Our target was the N-terminal domain of a resolvase from Gemmiger. Its site spanned helices, strands and loops, with a hydrophobic patch set among many charged side chains.

The target sequence was: MPNQEKLPRAWVYARIPGDCAATRASYDACCRQAGDDGWTVVGGSIDYKGHGPLRDGYQSMLRSIKDGKVDCVYVSRMRQISGKERYLYAFFKCAMNHHVKIRTLEYSLPDRLQQYRLGKRIEAYAQRTGVPLPW

The binder was an antibody Fv, which started as: VH: QVQLVQSGAEVKKPGASVKVSCKASGYNFIFYKMHWVRQAPGQGLEWMGYIVPDGTSTKYNEKFRGKATMTSDTSASTAYMELSSLRSDDTAVYYCARSEIFDFYLDYWGQGTTVTVSS VL: DIVMTQSPSTLSASVGDRVTITCKASQDIRMSLAWYQQKPGKAPKLLISDARKLQSGVPSRFSGSGSGTEFTLTISSLQPDDFATYFCQQDYSLPLTFGQGTKLEIK

Predicted structure:
């Protein structure tokens, strides 16, 4: 037999401002989906309030990526990461530089459209500021 | 019901060019990357690059830079790949294949287009 | 460029056999591996992403394992429809690269 491998590690992040019950439900749904997809959830964080990059849950997620502790991140929707192009760019660049996959629960056509629009906002930010695309 | 339908086989002389098409249906064309992969006779698979169909992002495998040009027509839901200055070692089957915007595994493939370059 | 090396190059097996195909990466690619099946004259078909995630519509007899530099594709009870060539692919970094393939033949 080949050498035994480490189990794939996932981080779960959730943030739905103004709705603690929905935020918790989003976190639990991501944990279930990660498990169904074959990931081991090794950590997670929640931001019930706050915006911008100083959110404790967001910073814990970034730390787990930068420290090489996880192989993917689950969020229920991409926009829960941030509403600002600058911070979305920084997040995607951090994940890509550390080879961490991003997974969502966004399966519907409206969800796909929202993902496309987020991608276009990041592309516009990169062009406007002269930085390379993270992908 | 995702479907990628490629243009038909081509026979070309060395020095010519060829433009292969890949028409997408069953999904929203601009929400996904379109990749091109070649397979020479009896050989493995080589990734050539991808285009995001609105034309704003294109990545080439450096091996094919200058040889291949990838474009798309969003109104026709069709991706194109043009090969220039054809040589006999460009003889291969060329596939289009889709991936999600943020992923790089290829979930649906076209049927392939055989390009034969013979003198 | 990340080199993907498969073994064996050719494998002969009978219906009902348990079959294992190995893929090695020239560097640590964590879980960034996909498996494809290709029948003669046909396009490849995605079987597994993220080293272990079985794609919708793929029979449960297919499974993936491994991480880092060594990965396996296992078919638990070989069926007639499974005789094909199998490719691994890393999606860790560009350029995307494939293993050279493993041809699974009927014994």
């Amino acid at each position: 037999m080949p050498n035994q491998e480490k189990l794939p590690r996932a981080w779960v992040y959730a943030r739905i401002p103004g709705d603690c019950a929905a935020t918790r439900a989003s976190y639990d749904a991501c944990c279930r989906q990660a498990g169904d997809d074959g990931w081991t959830v090794v950590g997670g964080s929640i931001d019930y309030k706050g915006h911008g990059p100083l959110r404790d849950g967001y910073q814990s997620m970034l730390r787990s990526i930068k420290d090489g502790k996880v192989d993917c991140v689950y969020v229920s929707r991409m926009r829960q990461i941030s509403g600002k192009e600058r911070y979305l760019y920084a997040f995607f660049k951090c994940a890509m530089n550390h080879h961490v996959k991003i997974r969502t629960l966004e399966y519907s056509l409206p969800d796909r459209l929202q993902q496309y629009r987020l991608g276009k906002r990041i592309e516009a930010y990169a062009q406007r500021t002269g930085v390379p695309l993270p992908w | 019901q995702v479907q990628l339908v490629q243009s038909g086989a081509e026979v070309k002389k060395p020095g010519a060019s060829v433009k292969v098409s890949c028409k997408a249906s069953g999904y929203n064309f601009i929400f996904y990357k379109m990749h091109w992969v070649r397979q020479a006779p009896g050989q493995g698979l080589e990734w050539m690059g991808y285009i995001v169909p609105d034309g704003t992002s294109t990545k080439y495998n450096e091996k094919f830079r200058g040889k291949a040009t990838m474009t798309s027509d969003t109104s026709a839901s069709t991706a194109y790949m043009e090969l220039s200055s054809l040589r006999s070692d460009d003889t291969a089957v060329y596939y289009c294949a889709r991936s999600e915007i943020f992923d790089f595994y290829l979930d649906y493939w076209g049927q392939g287009t055989t390009v034969t370059v013979s003198s | 460029d990340i080199v993907m090396t498969q073994s064996p190059s050719t494998l002969s097996a009978s219906v009902g056999d348990r079959v294992t195909i190995t893929c090695k990466a020239s560097q640590d690619i964590r879980m960034s591996l996909a498996w494809y099946q290709q029948k003669p004259g046909k396009a490849p078909k995605l079987l597994i992403s993220d080293a272990r995630k079985l794609q919708s519509g793929v029979p449960s007899r297919f499974s993936g394992s491994g991480s880092g530099t060594e990965f396996t594709l296992t078919i638990s009870s070989l069926q007639p429809d499974d005789f094909a060539t199998y490719f691994c692919q890393q999606d860790y970094s560009l350029p995307l690269t494939f293993g050279q393939g493993t041809k699974l033949e009927i014994k």

I'll number each chain sequentially and always mark binder residues as heavy or light, so any unmarked residue is the target's. All structures and binding changes here were computed predictions, with nothing measured.

At the start, the heavy chain met the helix around R112 and Y116 and the patch at M78, F92 and W135, while the light chain covered P8, W39, H99 and K101. Each design was built on the best so far, which I'll call the baseline.

The first design, light S32R/Y92F, was predicted to bind the target worse. Light S32 had only grazed K101, and light Y92 had rested against H99. The variant could not be placed reliably, so I can only suggest that an arginine was unwelcome beside the positive K101.

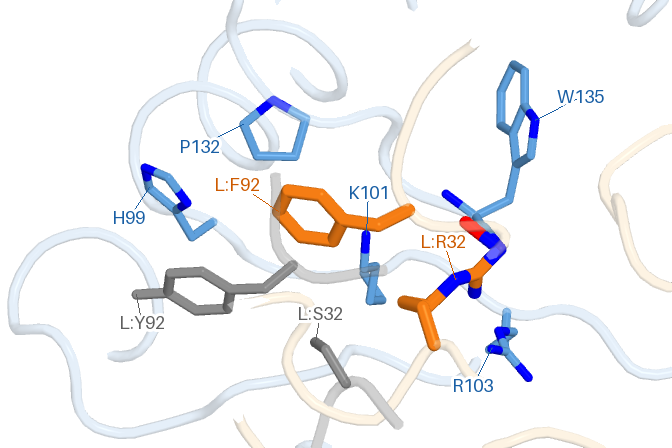
Light S32R/Y92F near H99 and K101, with old side chains in gray, new ones in orange and target residues in blue. Throughout, dashed lines are the polar contacts of just the one model drawn; some don't hold up in repeat predictions, and the text doesn't count them.

Swapping in light M31N/Y92T was predicted to leave a weaker binder. Light M31 had nestled against P8, W39 and D71. A shorter, polar asparagine might cover those proline and tryptophan rings poorly, but no dependable structure emerged to show it. The start remained the baseline.

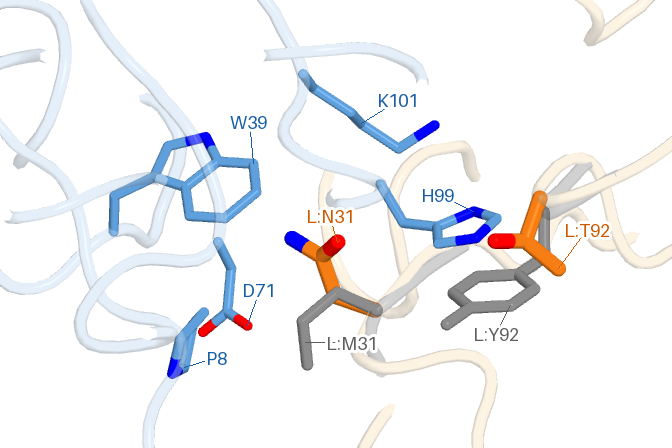
Light M31N/Y92T, laid onto the earlier pose, near P8, W39, D71 and H99.

Given heavy E100W with light Y92T, predicted binding rose sharply. Heavy E100 had formed a salt bridge with R112; the tryptophan instead lay against R112 and Q115 and hydrogen-bonded to Q115. Light T92 still touched and hydrogen-bonded to H99. Nearby, heavy F102 gained Q115 and G119, and heavy F104 reached W135. Broader packing may explain the gain, though neither substitution was tested alone. Both entered the baseline.

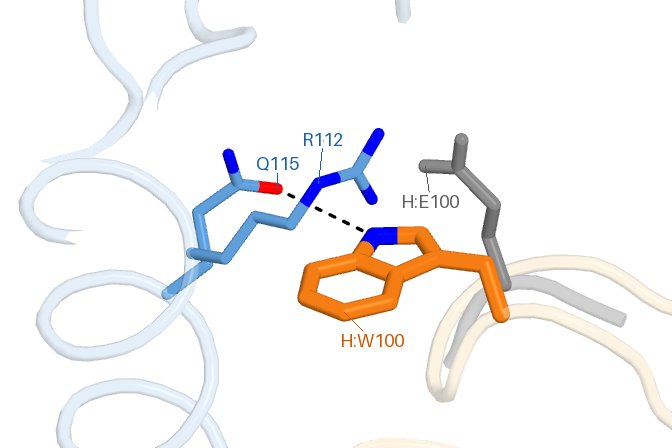
Heavy E100W beside R112 and Q115.

The variant with heavy I30Q and light R30Y was computed to bind far worse. Heavy I30 had leaned on Y116. Light R30, despite sitting near the positive K6 and R9, had made a salt bridge with D71 and a hydrogen bond to the H98 backbone. Tyrosine cannot supply that charge, a plausible cost, although the new arrangement was uncertain.

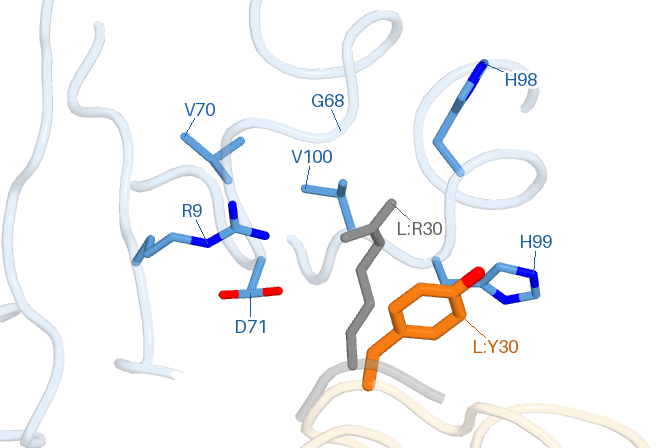
Light R30Y among R9, D71, H98 and H99.

Introducing heavy W100Y/F104R with light T92H was expected to make a much weaker binder. These positions had held R112 and Q115, M96 and W135, and H99, respectively. No trustworthy placement was found. My suspicion fell on putting a charged arginine where heavy F104 had met two nonpolar side chains.

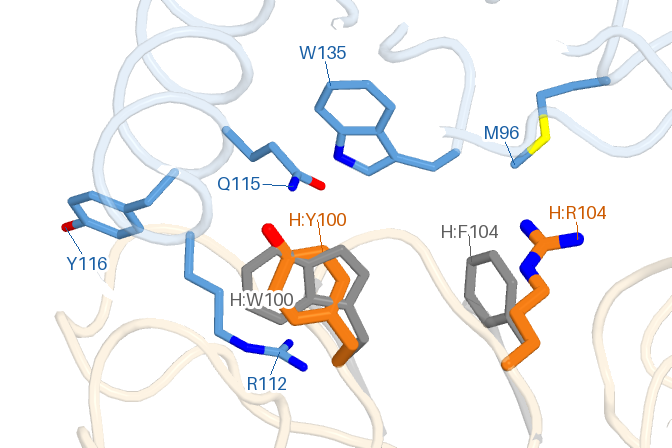
Heavy W100Y/F104R, overlaid on the earlier pose, with M96, R112, Q115 and W135.

With heavy Y50W and light S32Q, modelled binding dropped steeply. Heavy Y50 had merely brushed W135, and light S32 had brushed H99 and K101, so the old contacts explained little. Both replacements were larger and may have crowded the interface, but the complex was too uncertain to tell.

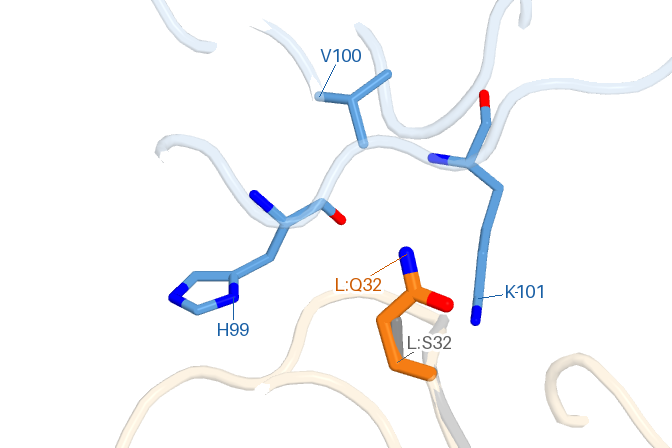
Light S32Q, set onto the earlier pose, near H99, V100 and K101.

The heavy D103E/F104V variant was predicted to bind much less well. Heavy D103 had paired with R103; glutamate kept the charge but lengthened its reach. Valine offered M96 and W135 less surface than phenylalanine had. Either could have spoiled the fit, and there was no reliable structure to separate them.

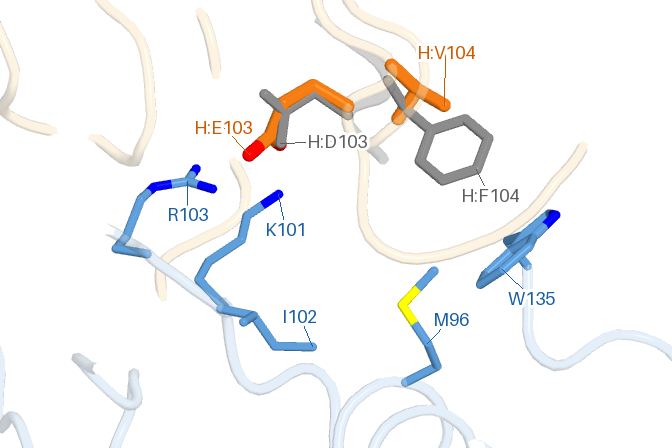
Heavy D103E/F104V, superimposed on the earlier pose, with M96, R103 and W135.

Swapping in light S32H/D91E left a far weaker binder in the prediction. Both positions had faced K101, with light D91 forming a salt bridge to it. Extra bulk around that lysine may have disturbed the pairing, though the new contacts could not be established. The baseline was still the third design.

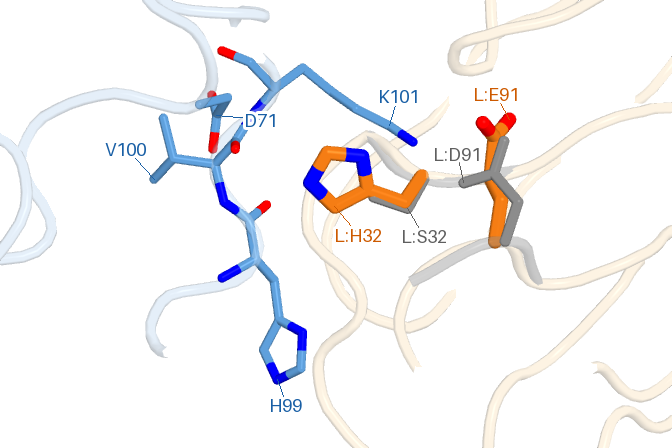
Light S32H/D91E, laid onto the earlier pose, near D71, H99 and K101.

Computed binding, given heavy K59R/F104I, dropped. Heavy R59 gained a hydrogen bond to the backbone of W135, a residue the lysine had hardly reached. But heavy I104 kept no steady contact where phenylalanine had met M96 and W135, and light T92 lost its packing against H99. The new bond apparently did not repay those losses, and neither substitution was kept.

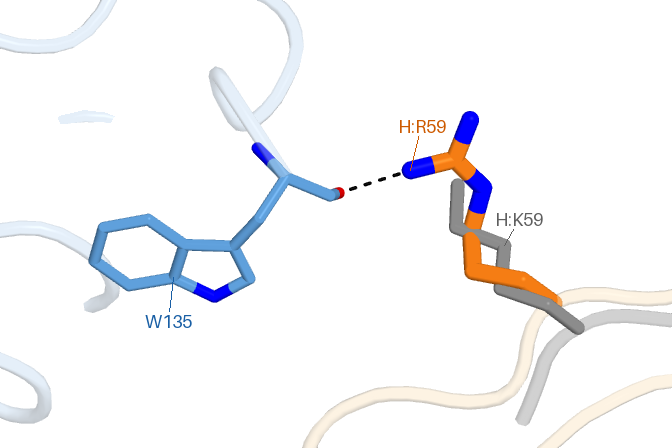
Heavy K59R beside W135.

The heavy F31I/V52N/T56S variant was predicted to bind better. Heavy I31 retained the contacts with R112, L113 and Y116, suggesting that this helix face did not require an aromatic partner. Heavy N52 made no lasting contact, and heavy S56 lost the threonine's hydrogen bond to K120. Elsewhere, heavy D54 settled against Y116 and light S32 hydrogen-bonded to K101, while heavy I30 slipped off Y116 and heavy F102 off M78 and F92. That mixed exchange did not clearly explain the gain, but all three substitutions were carried forward.

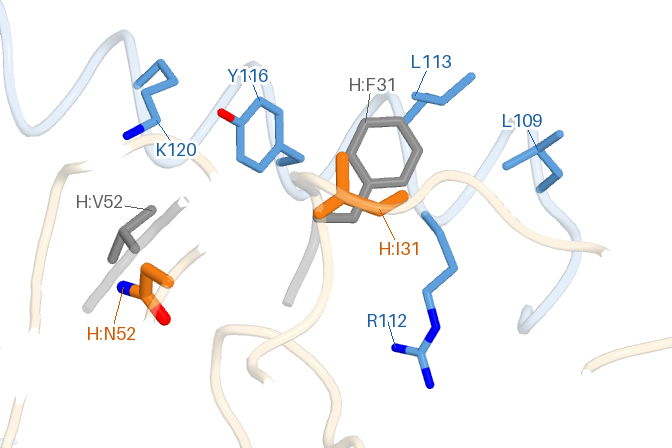
Heavy F31I/V52N near R112, L113, Y116 and K120.

Adding heavy W100E and light S32G was expected to give a stronger binder. The restored glutamate traded the tryptophan's packing and Q115 hydrogen bond for a salt bridge with R112, and light G32 gave up the hydrogen bond to K101. Heavy I30 regained Y116 and heavy F102 regained M78 and F92, as the light chain loosened at K6 and D37. Perhaps smaller side chains let the hydrophobic contacts seat better. This became the baseline, so the tryptophan was dispensable in this setting.

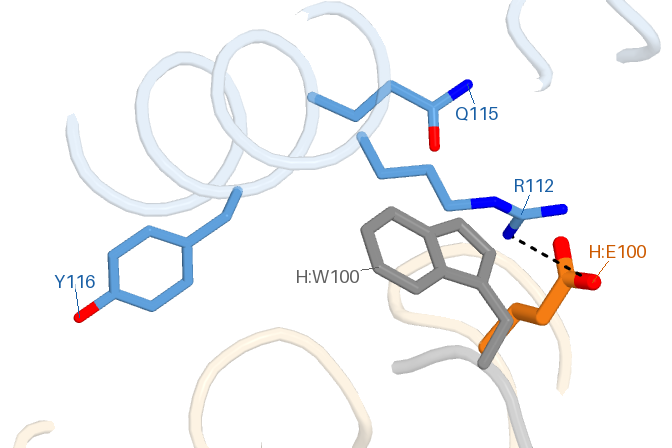
Heavy W100E with R112, Q115 and Y116.

Given heavy I30L/N52L, predicted binding stayed about level. Heavy L30 only skimmed Y116, where isoleucine had packed, and heavy L52 remained at the fringe, near K120 and E123. These edge positions seemed tolerant of leucine, and the baseline stood.

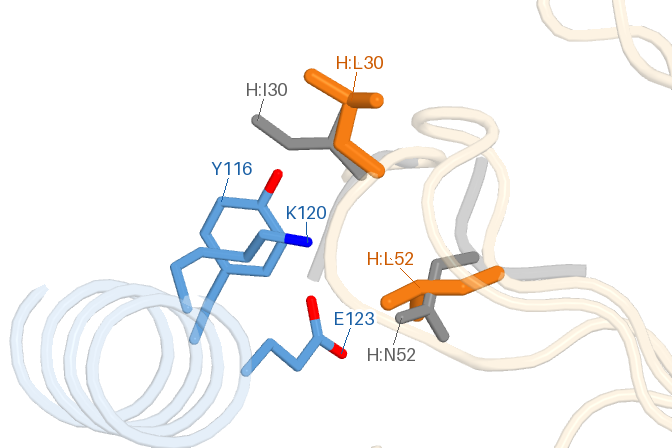
Heavy I30L/N52L near Y116, K120 and E123.

The design with heavy E100P/F104L and light T92R was predicted to bind far worse. Proline removed the salt bridge with R112, and light R92 touched H99 without the hydrogen bond. Heavy L104 still met W135, but heavy F102 lost M78, and light R30 let go of H98 and H99. Proline may also have reshaped the loop, though the blame could not be divided.

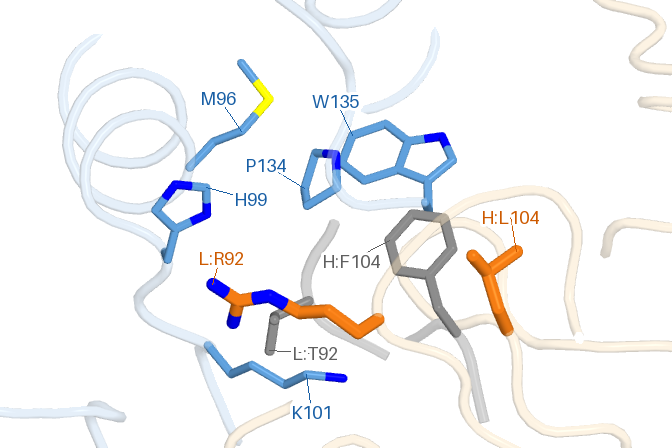
Heavy F104L and light T92R with M96, H99 and W135.

Swapping in heavy D54Q and light I29S was expected to weaken binding greatly. Heavy Q54 preserved the hydrogen bond to Y116 but lost the packing there and, being neutral, the salt bridge with K120. Light I29 had scarcely touched H99, yet it may have supported its own loop: light R30 shifted its contacts, and light T92 lost its hydrogen bond to H99. The baseline was unchanged.

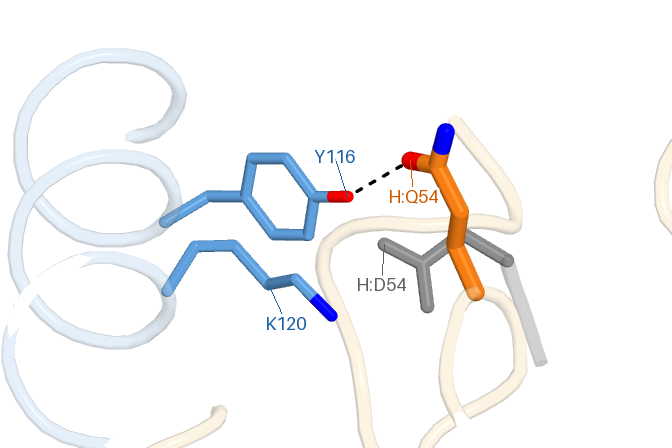
Heavy D54Q beside Y116 and K120.

With heavy D103M and light M31L/G32R, modelled binding fell. Heavy M103 lay against K101 and R103 but could not form the salt bridge with R103. Light L31 kept P8, W39 and D71, and light R32 reached H99. New heavy-chain contacts with Y116, E123 and W135 apparently did not offset the lost charge pair and the reduced packing at L118 and P8.

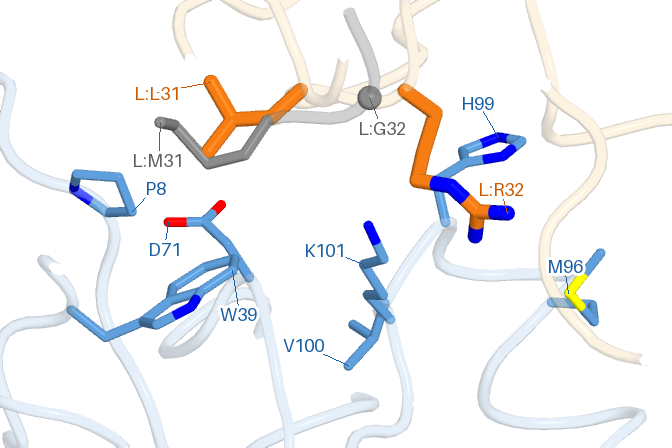
Light M31L/G32R among P8, W39, D71, H99 and K101.

The best overall was therefore the eleventh design, predicted to bind far better than the start, with a confidently modelled interface. It carried heavy F31I/V52N/T56S and light S32G/Y92T.

Its sequence was: VH: QVQLVQSGAEVKKPGASVKVSCKASGYNFIIYKMHWVRQAPGQGLEWMGYINPDGSSTKYNEKFRGKATMTSDTSASTAYMELSSLRSDDTAVYYCARSEIFDFYLDYWGQGTTVTVSS VL: DIVMTQSPSTLSASVGDRVTITCKASQDIRMGLAWYQQKPGKAPKLLISDARKLQSGVPSRFSGSGSGTEFTLTISSLQPDDFATYFCQQDTSLPLTFGQGTKLEIK

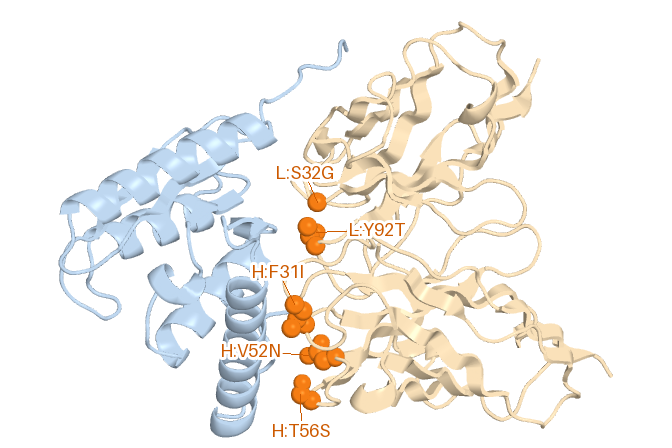
The final complex, with the target in pale blue, the binder in pale orange and side chains that differ from the start as orange spheres.

So what did this target want? Since substitutions always came in groups, each preference is an inference. The predictions favored a hydrophobic center, with aromatic heavy F102 against M78, F92 and W135, and heavy F104 alongside. They also favored nonpolar side chains at heavy 31, against L113 and Y116, and at light 31, against P8 and W39.

Around that center they favored matched charges: acidic heavy D54, heavy D103 and light D91 facing K120, R103 and K101, and basic light R30 facing D71. At heavy 100, either glutamate or tryptophan could engage R112. The best designs had a small hydrogen-bonding threonine at light 92, and glycine or serine at light 32.

The predictions argued against bulk at light 32, against replacing the ring of heavy F104, and against neutralizing or lengthening the interface aspartates, even where new contacts appeared elsewhere.